# Fitting a minibinder to the helices and strands of CheW

This site on CheW from Pseudogulbenkiania poses a mixed chemical problem. Nonpolar side chains lie among charged ones and exposed backbone groups, so a binder must cover the oily patches without leaving buried polar atoms unpaired.

The target sequence is: MSDDNAASSAGDAALWAAVSARLARLESLLAGDGEGDPAALEQQLRERTAYWAEPEAVAAAQAPFEVLGFSLGDECYGIVPHFVAEVVPLRQFTPLPGTPPFVLGIVNLRGRIVSVLDLRVLFEIPRRGLSERNHLVLLQHDDMEFGVLADAILGMQWVLPQTLQPELVGLSGILPSCLLGITPQQWVILDGAKLLGNEQLQVEFNT

The starting minibinder has 70 residues: SKRLLKVKKIEDDKLLSEKEKEFLLSQKPEILEYFSREDGATDIELEFAYSEVDGKKYENFFIRIYEDEN

Here is the predicted structure of the unmutated complex.
């Protein structure tokens, strides 16, 4: 049996080609309602391209935003989905000798080697053994990529930025440096740019 | 209850119109069929998430893929 075939990059590309073809077909049907004028279709495509190149303005200071929620022990965490590439079940990883304690090892994700980090070590919270139901949350921003373990994935959660508190007393490890804030429900919202911009989390294999 | 199998983020640095979002949501049966064959999924959820990072705006399309725990 081959687990690689079930989640291959070629399979993902095929799905999105099919979705894109159906989207293109819908756009053609809408243009056809207007007598099928080729000039009108060409104009519509140009307007769509311009629209997609100029994102709509959002009042970031007061607008709610979403985070992907996950748990570590009894604590709930969130990170803005922009930083999340995918979530997969983690069954095994290959430990690496001589790496910092927060590095559990590596995994092969469809031919891509990804470091597996333990946020419990980085945040200095009590560490328990891995469960069989752990997930790997693959985080990515700019040239930095690594996976982190999560006990459970809690789905998308809305966050009101005006309700975020800056810090709980007693935060440890690197957590204060990568904290966006704490919600009234006591969720720890991570700053993905600061987390993925922390050069100390880079694991180099060619030295 | 259901167990999360996977979350897939589809890279899209552009905003979608409401009609485009409605079209993507209407494709749920076909997307579910794809993941049923590839991953054994019994259900999916389709989500759009807005965010702003360092003054730049992003829209991400996510597919959460589940299996039954029966």
């Amino acid at each position: 049996m081959s687990d690689d075939n079930a989640a291959s990059s070629a399979g993902d590309a095929a799905l999105w080609a099919a979705v894109s073809a159906r989207l293109a077909r819908l756009e053609s049907l809408l243009a056809g309602d207007g007598e099928g004028d080729p000039a009108a279709l060409e104009q519509q495509l140009r307007e769509r391209t311009a629209y997609w190149a100029e994102p709509e303005a959002v009042a970031a200071a007061q607008a709610p935003f979403e985070v992907l929620g996950f748990s570590l022990g009894d604590e709930c965490y969130g990170i803005v989905p922009h930083f999340v590439a995918e979530v997969v079940p983690l069954r095994q990883f290959t430990p690496l000798p001589g790496t910092p304690p927060f590095v559990l090892g590596i995994v092969n994700l469809r031919g891509r080697i990804v470091s597996v980090l333990d946020l419990r070590v980085l945040f200095e919270i009590p560490r328990r053994g891995l469960s069989e139901r752990n997930h790997l949350v693959l985080l990515q921003h700019d040239d930095m990529e690594f996976g982190v373990l999560a006990d459970a994935i809690l789905g998308m959660q809305w966050v009101l930025p005006q309700t975020l508190q800056p810090e709980l007393v007693g935060l440890s490890g690197i957590l204060p440096s990568c904290l966006l804030g704490i919600t009234p429900q006591q969720w720890v919202i991570l700053d993905g740019a600061k987390l993925l911009g922390n050069e100390q989390l880079q694991v180099e294999f060619n030295t | 209850s259901k167990r999360l199998l996977k979350v897939k983020k589809i890279e899209d640095d552009k905003l979608l119109s409401e009609k485009e979002k409605e079209f993507l949501l209407s494709q749920k049966p076909e997307i579910l069929e794809y993941f049923s064959r590839e991953d054994g999924a019994t259900d999916i959820e389709l989500e759009f998430a807005y965010s702003e990072v360092d003054g730049k705006k992003y829209e991400n399309f996510f597919i959460r893929i589940y299996e039954d725990e029966n």

All complexes here are modeled, and the outcomes drawn from them are predictions, not measurements. Each step makes one or more replacements in the running best binder, initially the starting design.

## The binder's helix and first strand

What happens to binding with Y34->F?

Predicted binding decreases. In the binder's helix, Y34 rests against target G11 and L15 and hydrogen-bonds to the backbone of target G11 and D12. Phenylalanine lacks the hydroxyl, a plausible cause, though the variant cannot be placed reliably.

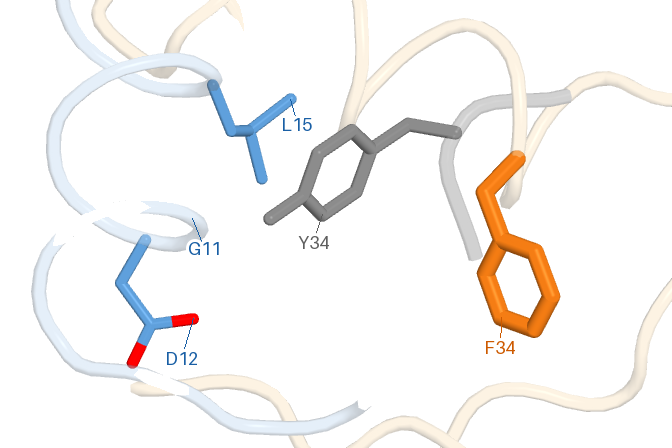
Y34->F is overlaid on the earlier pose, with the old side chain gray, the new one orange, and target G11, D12 and L15 blue. Here and below, any dashes link polar atoms that lie close in one sampled model; only those that persist from model to model count as bonds in the text.

How does the R3->A variant compare with the running best in affinity?

It is predicted to fall short. R3, in the binder's first strand, lies near the similarly charged target R133, so alanine might have relieved repulsion. The variant's pose is uncertain, and the contacts do not explain the loss.

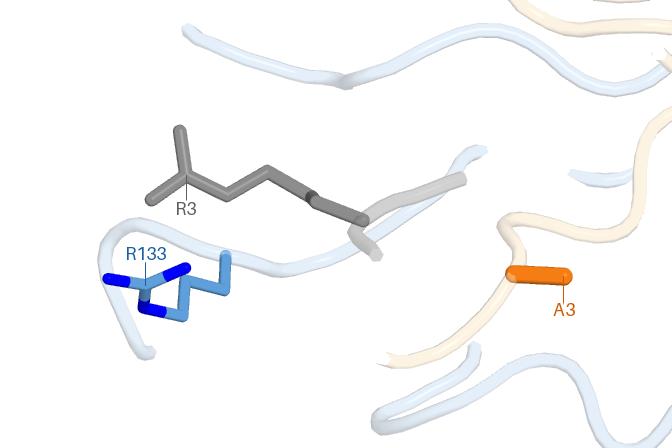
R3->A is overlaid on the earlier pose beside target R133.

Does K8->R weaken or strengthen the binder's grip?

It weakens the modeled grip. The first-strand lysine forms salt bridges with target D12 and E86, close to target R110. Arginine keeps the charge, but its broader tip may fit poorly here; no dependable pose confirms this.

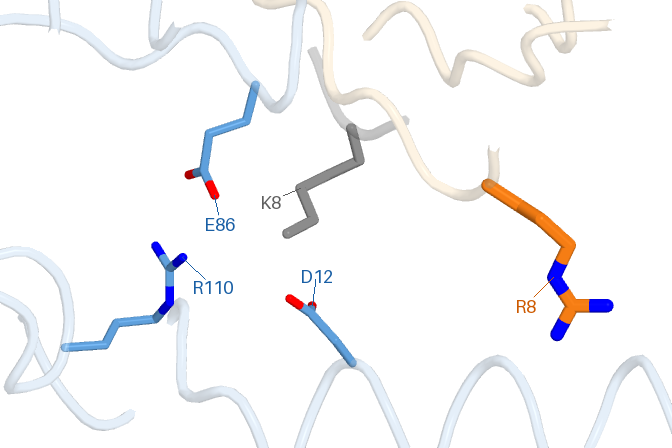
K8->R is overlaid on the earlier pose with target D12, E86 and R110.

## The binder's strands and loops

If A49->L + I63->K + E69->R were made, would binding suffer?

Yes, predicted binding suffers, and the starting design remains the running best. Binder A49, in the second strand, sits against target E66 and P81. Binder I63, in the third, grazes target L15, while binder loop residue E69 has no lasting partner. Crowding or a buried charge could be responsible, but the new arrangement is unresolved and no single replacement can be blamed.

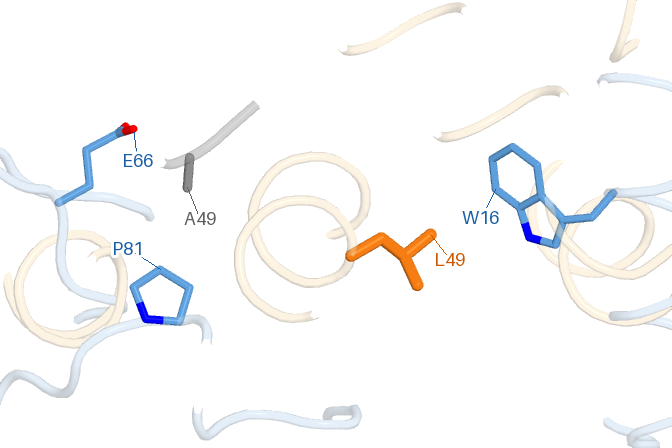
A49->L is overlaid on the earlier pose with target W16, E66 and P81.

Would K14->R + Y50->P + I63->A make the design worse or better at binding?

Better, by prediction, and all three are carried forward. Binder loop position 14 has no persistent contact before or after, second-strand position 50 still grazes target E66, and position 63 loses its light touch on target L15.

The pose shifts, bringing binder K8, E11 and A49 against target E86, W16 and M156, respectively. Binder L4 loses its backbone hydrogen bond to target H135, and binder K9 its packing against target V84. The gain may come from this repositioning, but no one replacement can take the credit.

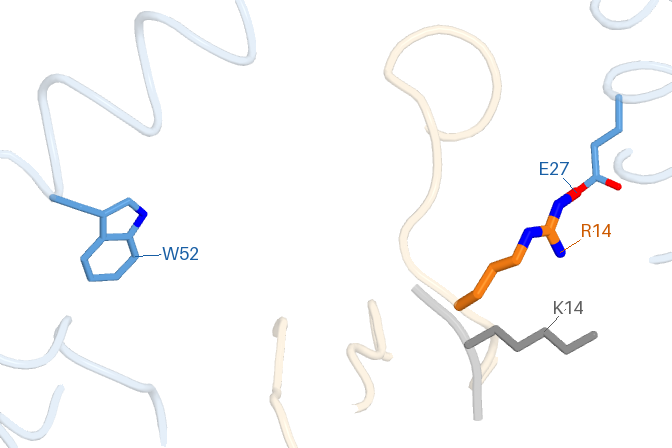
K14->R is shown with target E27 and W52.

What does D12->F do to binding?

Predicted binding increases greatly, giving a new running best. The first-strand aspartate only brushes target W16, whereas phenylalanine settles against target L23. A nonpolar ring probably suits this oily helix face much better than a carboxylate, which is costly to strip of water.

The pose shifts again. Binder L4 regains its hydrogen bond to target H135 and packs there too, binder K8 trades packing on target E86 for W16, and binder K9 loses its backbone pairing and packing with target A85.

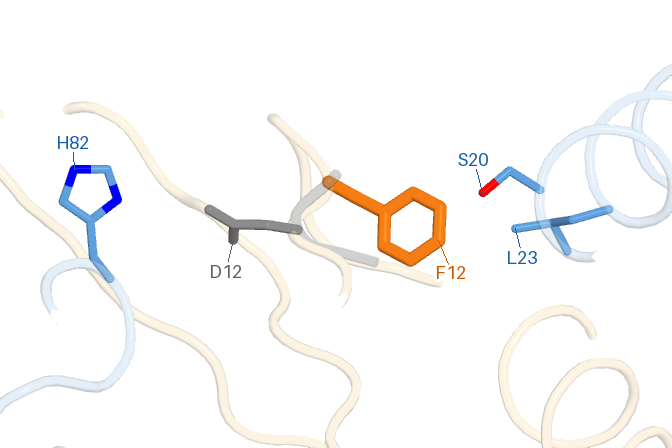
D12->F is shown with target S20, L23 and H82.

## Along the binder's helix

How does the affinity of the K19->I variant compare with that of the running best?

It falls far short in the prediction. The lysine skims target L26 and L30, while isoleucine lies against target E42 and L45, and binder I10 gains contact with target V19. These added contacts do not explain the loss.

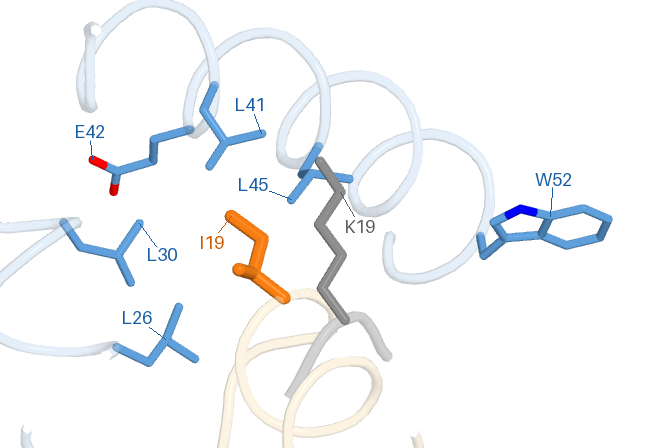
K19->I is shown with target L26, L30, E42 and L45.

Does F35->W strengthen or weaken the hold on the target?

It sharply weakens the predicted hold. Binder F35 fits against target D12 and L15. The larger indole may not fit that space, although the variant has no trustworthy pose to check.

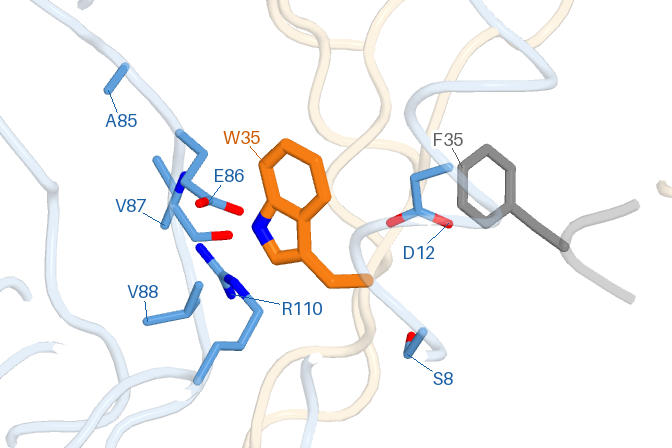
F35->W is overlaid on the earlier pose, with target residues including D12, E86 and R110.

Would binding suffer if Y34->F were made in the current running best?

Yes, computed binding suffers. Both rings lie against target G11, D12 and L15, but phenylalanine loses the hydrogen bonds to the G11 and D12 backbone and to D12 itself. With packing preserved, the hydroxyl appears to be what matters, consistent with the first step.

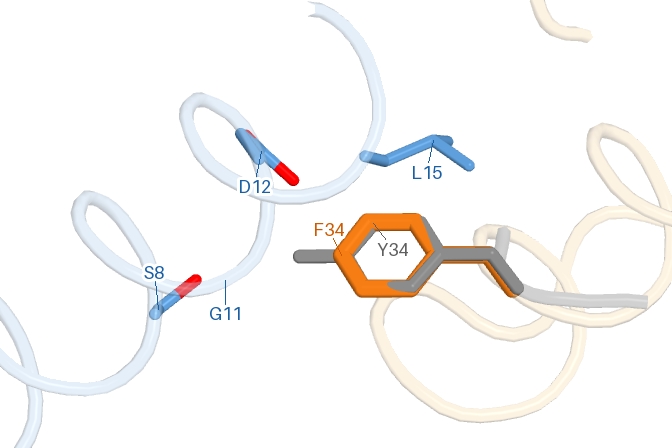
Y34->F is shown with target S8, G11, D12 and L15.

## Across the binder's sheet

How would the binder fare against the target with K9->R?

Worse, according to the model. Both first-strand side chains hydrogen-bond to the backbone of target P81, H82 and V84. Arginine adds packing against target V84, and binder I10 reaches target V19, so the contacts offer no clear reason for the decline.

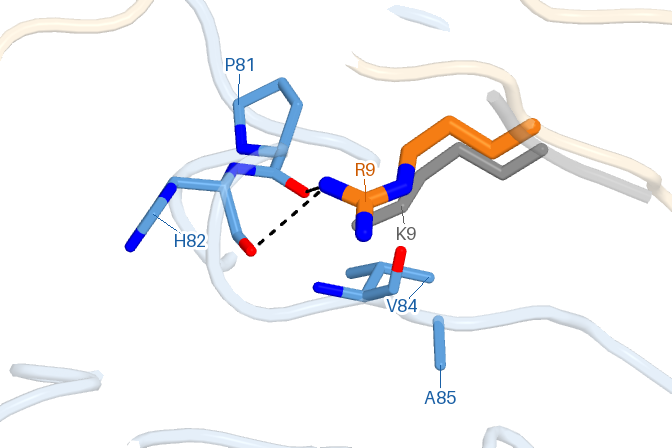
K9->R is shown with target P81, H82, V84 and A85.

What happens to binding when Y58->I is introduced?

Predicted binding decreases steeply. Y58, in the binder's third strand, leans on target H82. A shorter, branched side chain may be unable to replace that ring contact, though the variant's placement is uncertain.

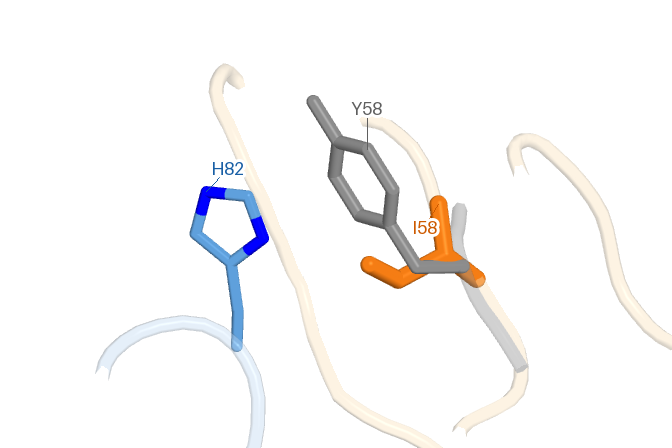
Y58->I is overlaid on the earlier pose beside target H82.

How does the E47->H variant measure up to the running best?

Its computed affinity is much lower. The second-strand glutamate makes only glancing contact with target G155 and M156, and the histidine variant finds no convincing pose. Such light contact leaves the large loss unexplained.

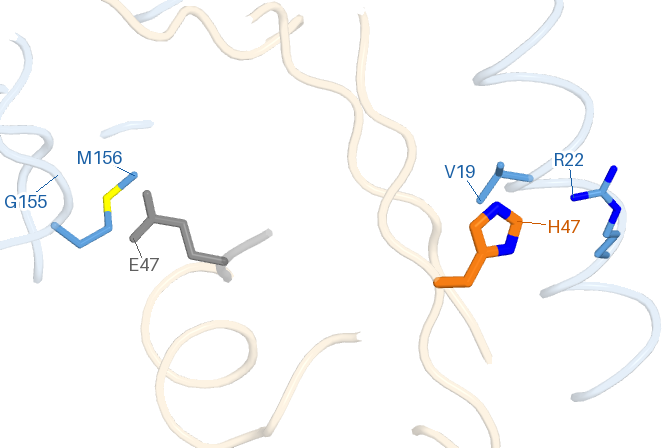
E47->H is overlaid on the earlier pose with target V19, R22, G155 and M156.

Does I10->F loosen or tighten the grip?

Neither: the predicted grip is essentially unchanged, so isoleucine stays. Both first-strand side chains meet target W16, while binder K8 loses its packing there in the variant. The larger nonpolar group seems tolerated without net benefit.

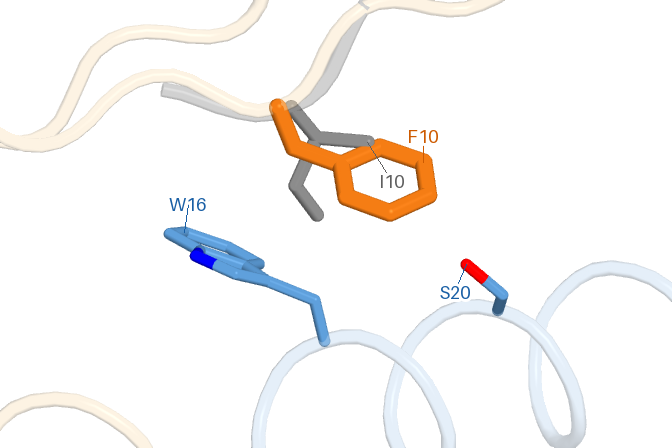
I10->F is shown with target W16 and S20.

If S51->T were made, would binding suffer?

Yes, predicted binding suffers badly. The second-strand serine nestles against target H82 and hydrogen-bonds to its backbone. Threonine instead touches target V80 and P81, while binder I10 picks up target V19. The added methyl group may keep the hydroxyl from reaching its partner.

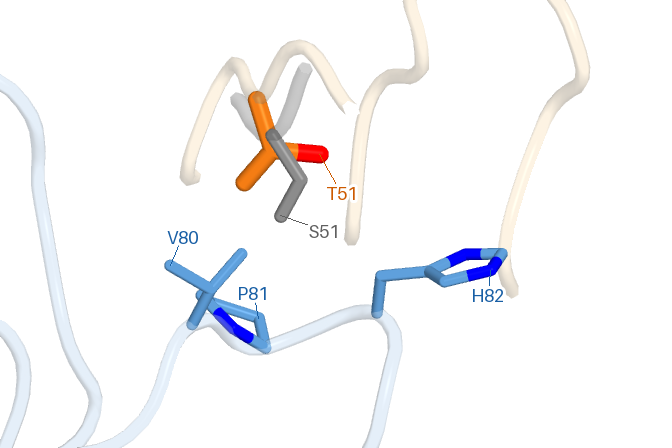
S51->T is shown with target V80, P81 and H82.

Would R64->F make for a worse binder or a better one?

A better one in the prediction, and it becomes the running best. The third-strand arginine only skims target I153, L154 and G155, whereas phenylalanine rests on target L68 and G155. A flat ring plausibly covers the leucine and the open surface over glycine better than a flexible, charged chain.

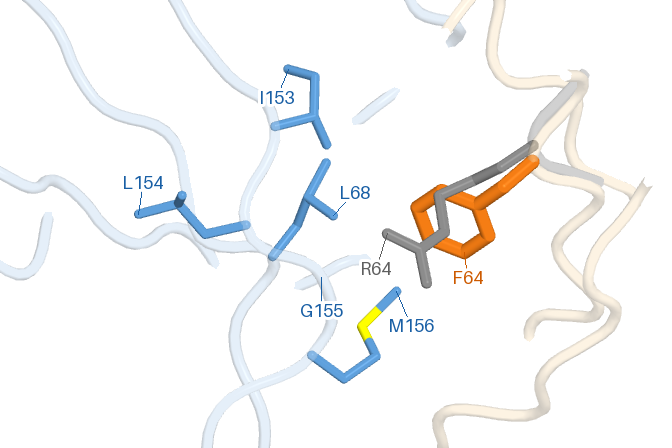
R64->F is shown with target L68, I153, L154, G155 and M156.

## Nonpolar side chains on strand and helix

What becomes of binding with L5->F?

Predicted binding stays about the same, and leucine is retained. This first-strand residue brushes target V88 and P89. In the variant, both phenylalanine and binder K6 pack against target P89, but binder L4 and K8 lose their packing on target H135 and W16, respectively. The gains and losses may cancel.

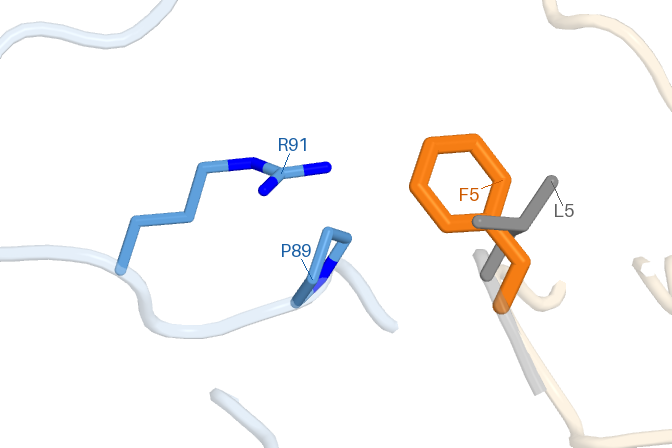
L5->F is shown with target P89 and R91.

How does the I31->V variant compare with the running best in affinity?

It matches closely in the model and is not adopted. In the binder's helix, I31 presses against target W16, while the smaller valine lightly touches target L15 and V19. That particular tryptophan contact appears dispensable.

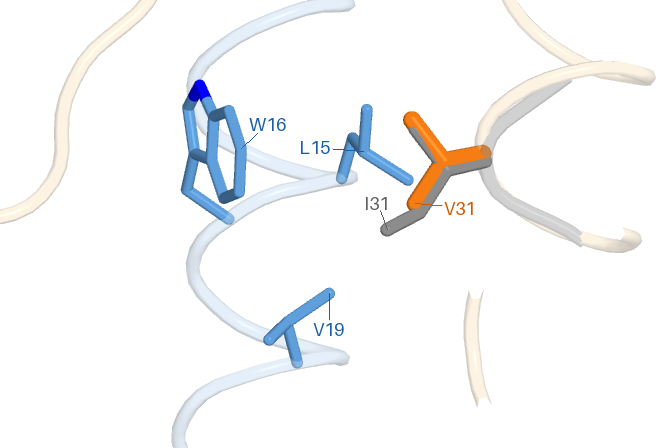
I31->V is shown with target L15, W16 and V19.

## The whole interface

The best design overall carries D12->F + K14->R + Y50->P + I63->A + R64->F and is predicted to bind far better than the start, with a confidently modeled interface.

Its sequence is: SKRLLKVKKIEFDRLLSEKEKEFLLSQKPEILEYFSREDGATDIELEFAPSEVDGKKYENFFAFIYEDEN

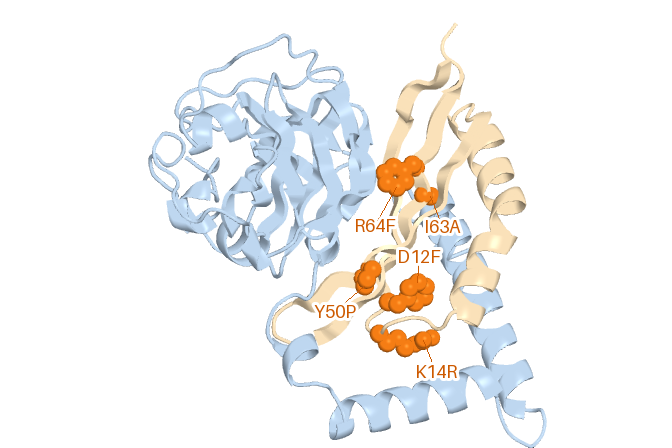
The final complex shows the target in pale blue and the binder in pale orange, with side chains that differ from the start as orange spheres.

The predictions favor nonpolar cover for the target's long helix. Binder F12, F23 and L24 meet target L23, binder I10, I31, F61 and A63 surround target W16, and binder F35 covers target L15. Elsewhere they favor aromatic rings at binder position 64, over target L68 and G155, and at position 58, against target H82. Binder A49 and F62 add packing on target P81 and M156.

The favored polar contacts look sensitive to shape: a tyrosine hydroxyl at binder position 34, a small serine at 51, and lysines at 8 and 9 for salt bridges and hydrogen bonds to the target backbone, respectively. Binder V7 pairs its backbone with target V87, while binder R14 and E30 form salt bridges with target E27 and R22.

The predictions argue against seemingly mild replacements in the binder, namely Y34->F, S51->T, K8->R, K9->R and F35->W, and against losing the ring through Y58->I. They also disfavor R3->A, K19->I and E47->H, so a sparsely contacting position should not be assumed free to change.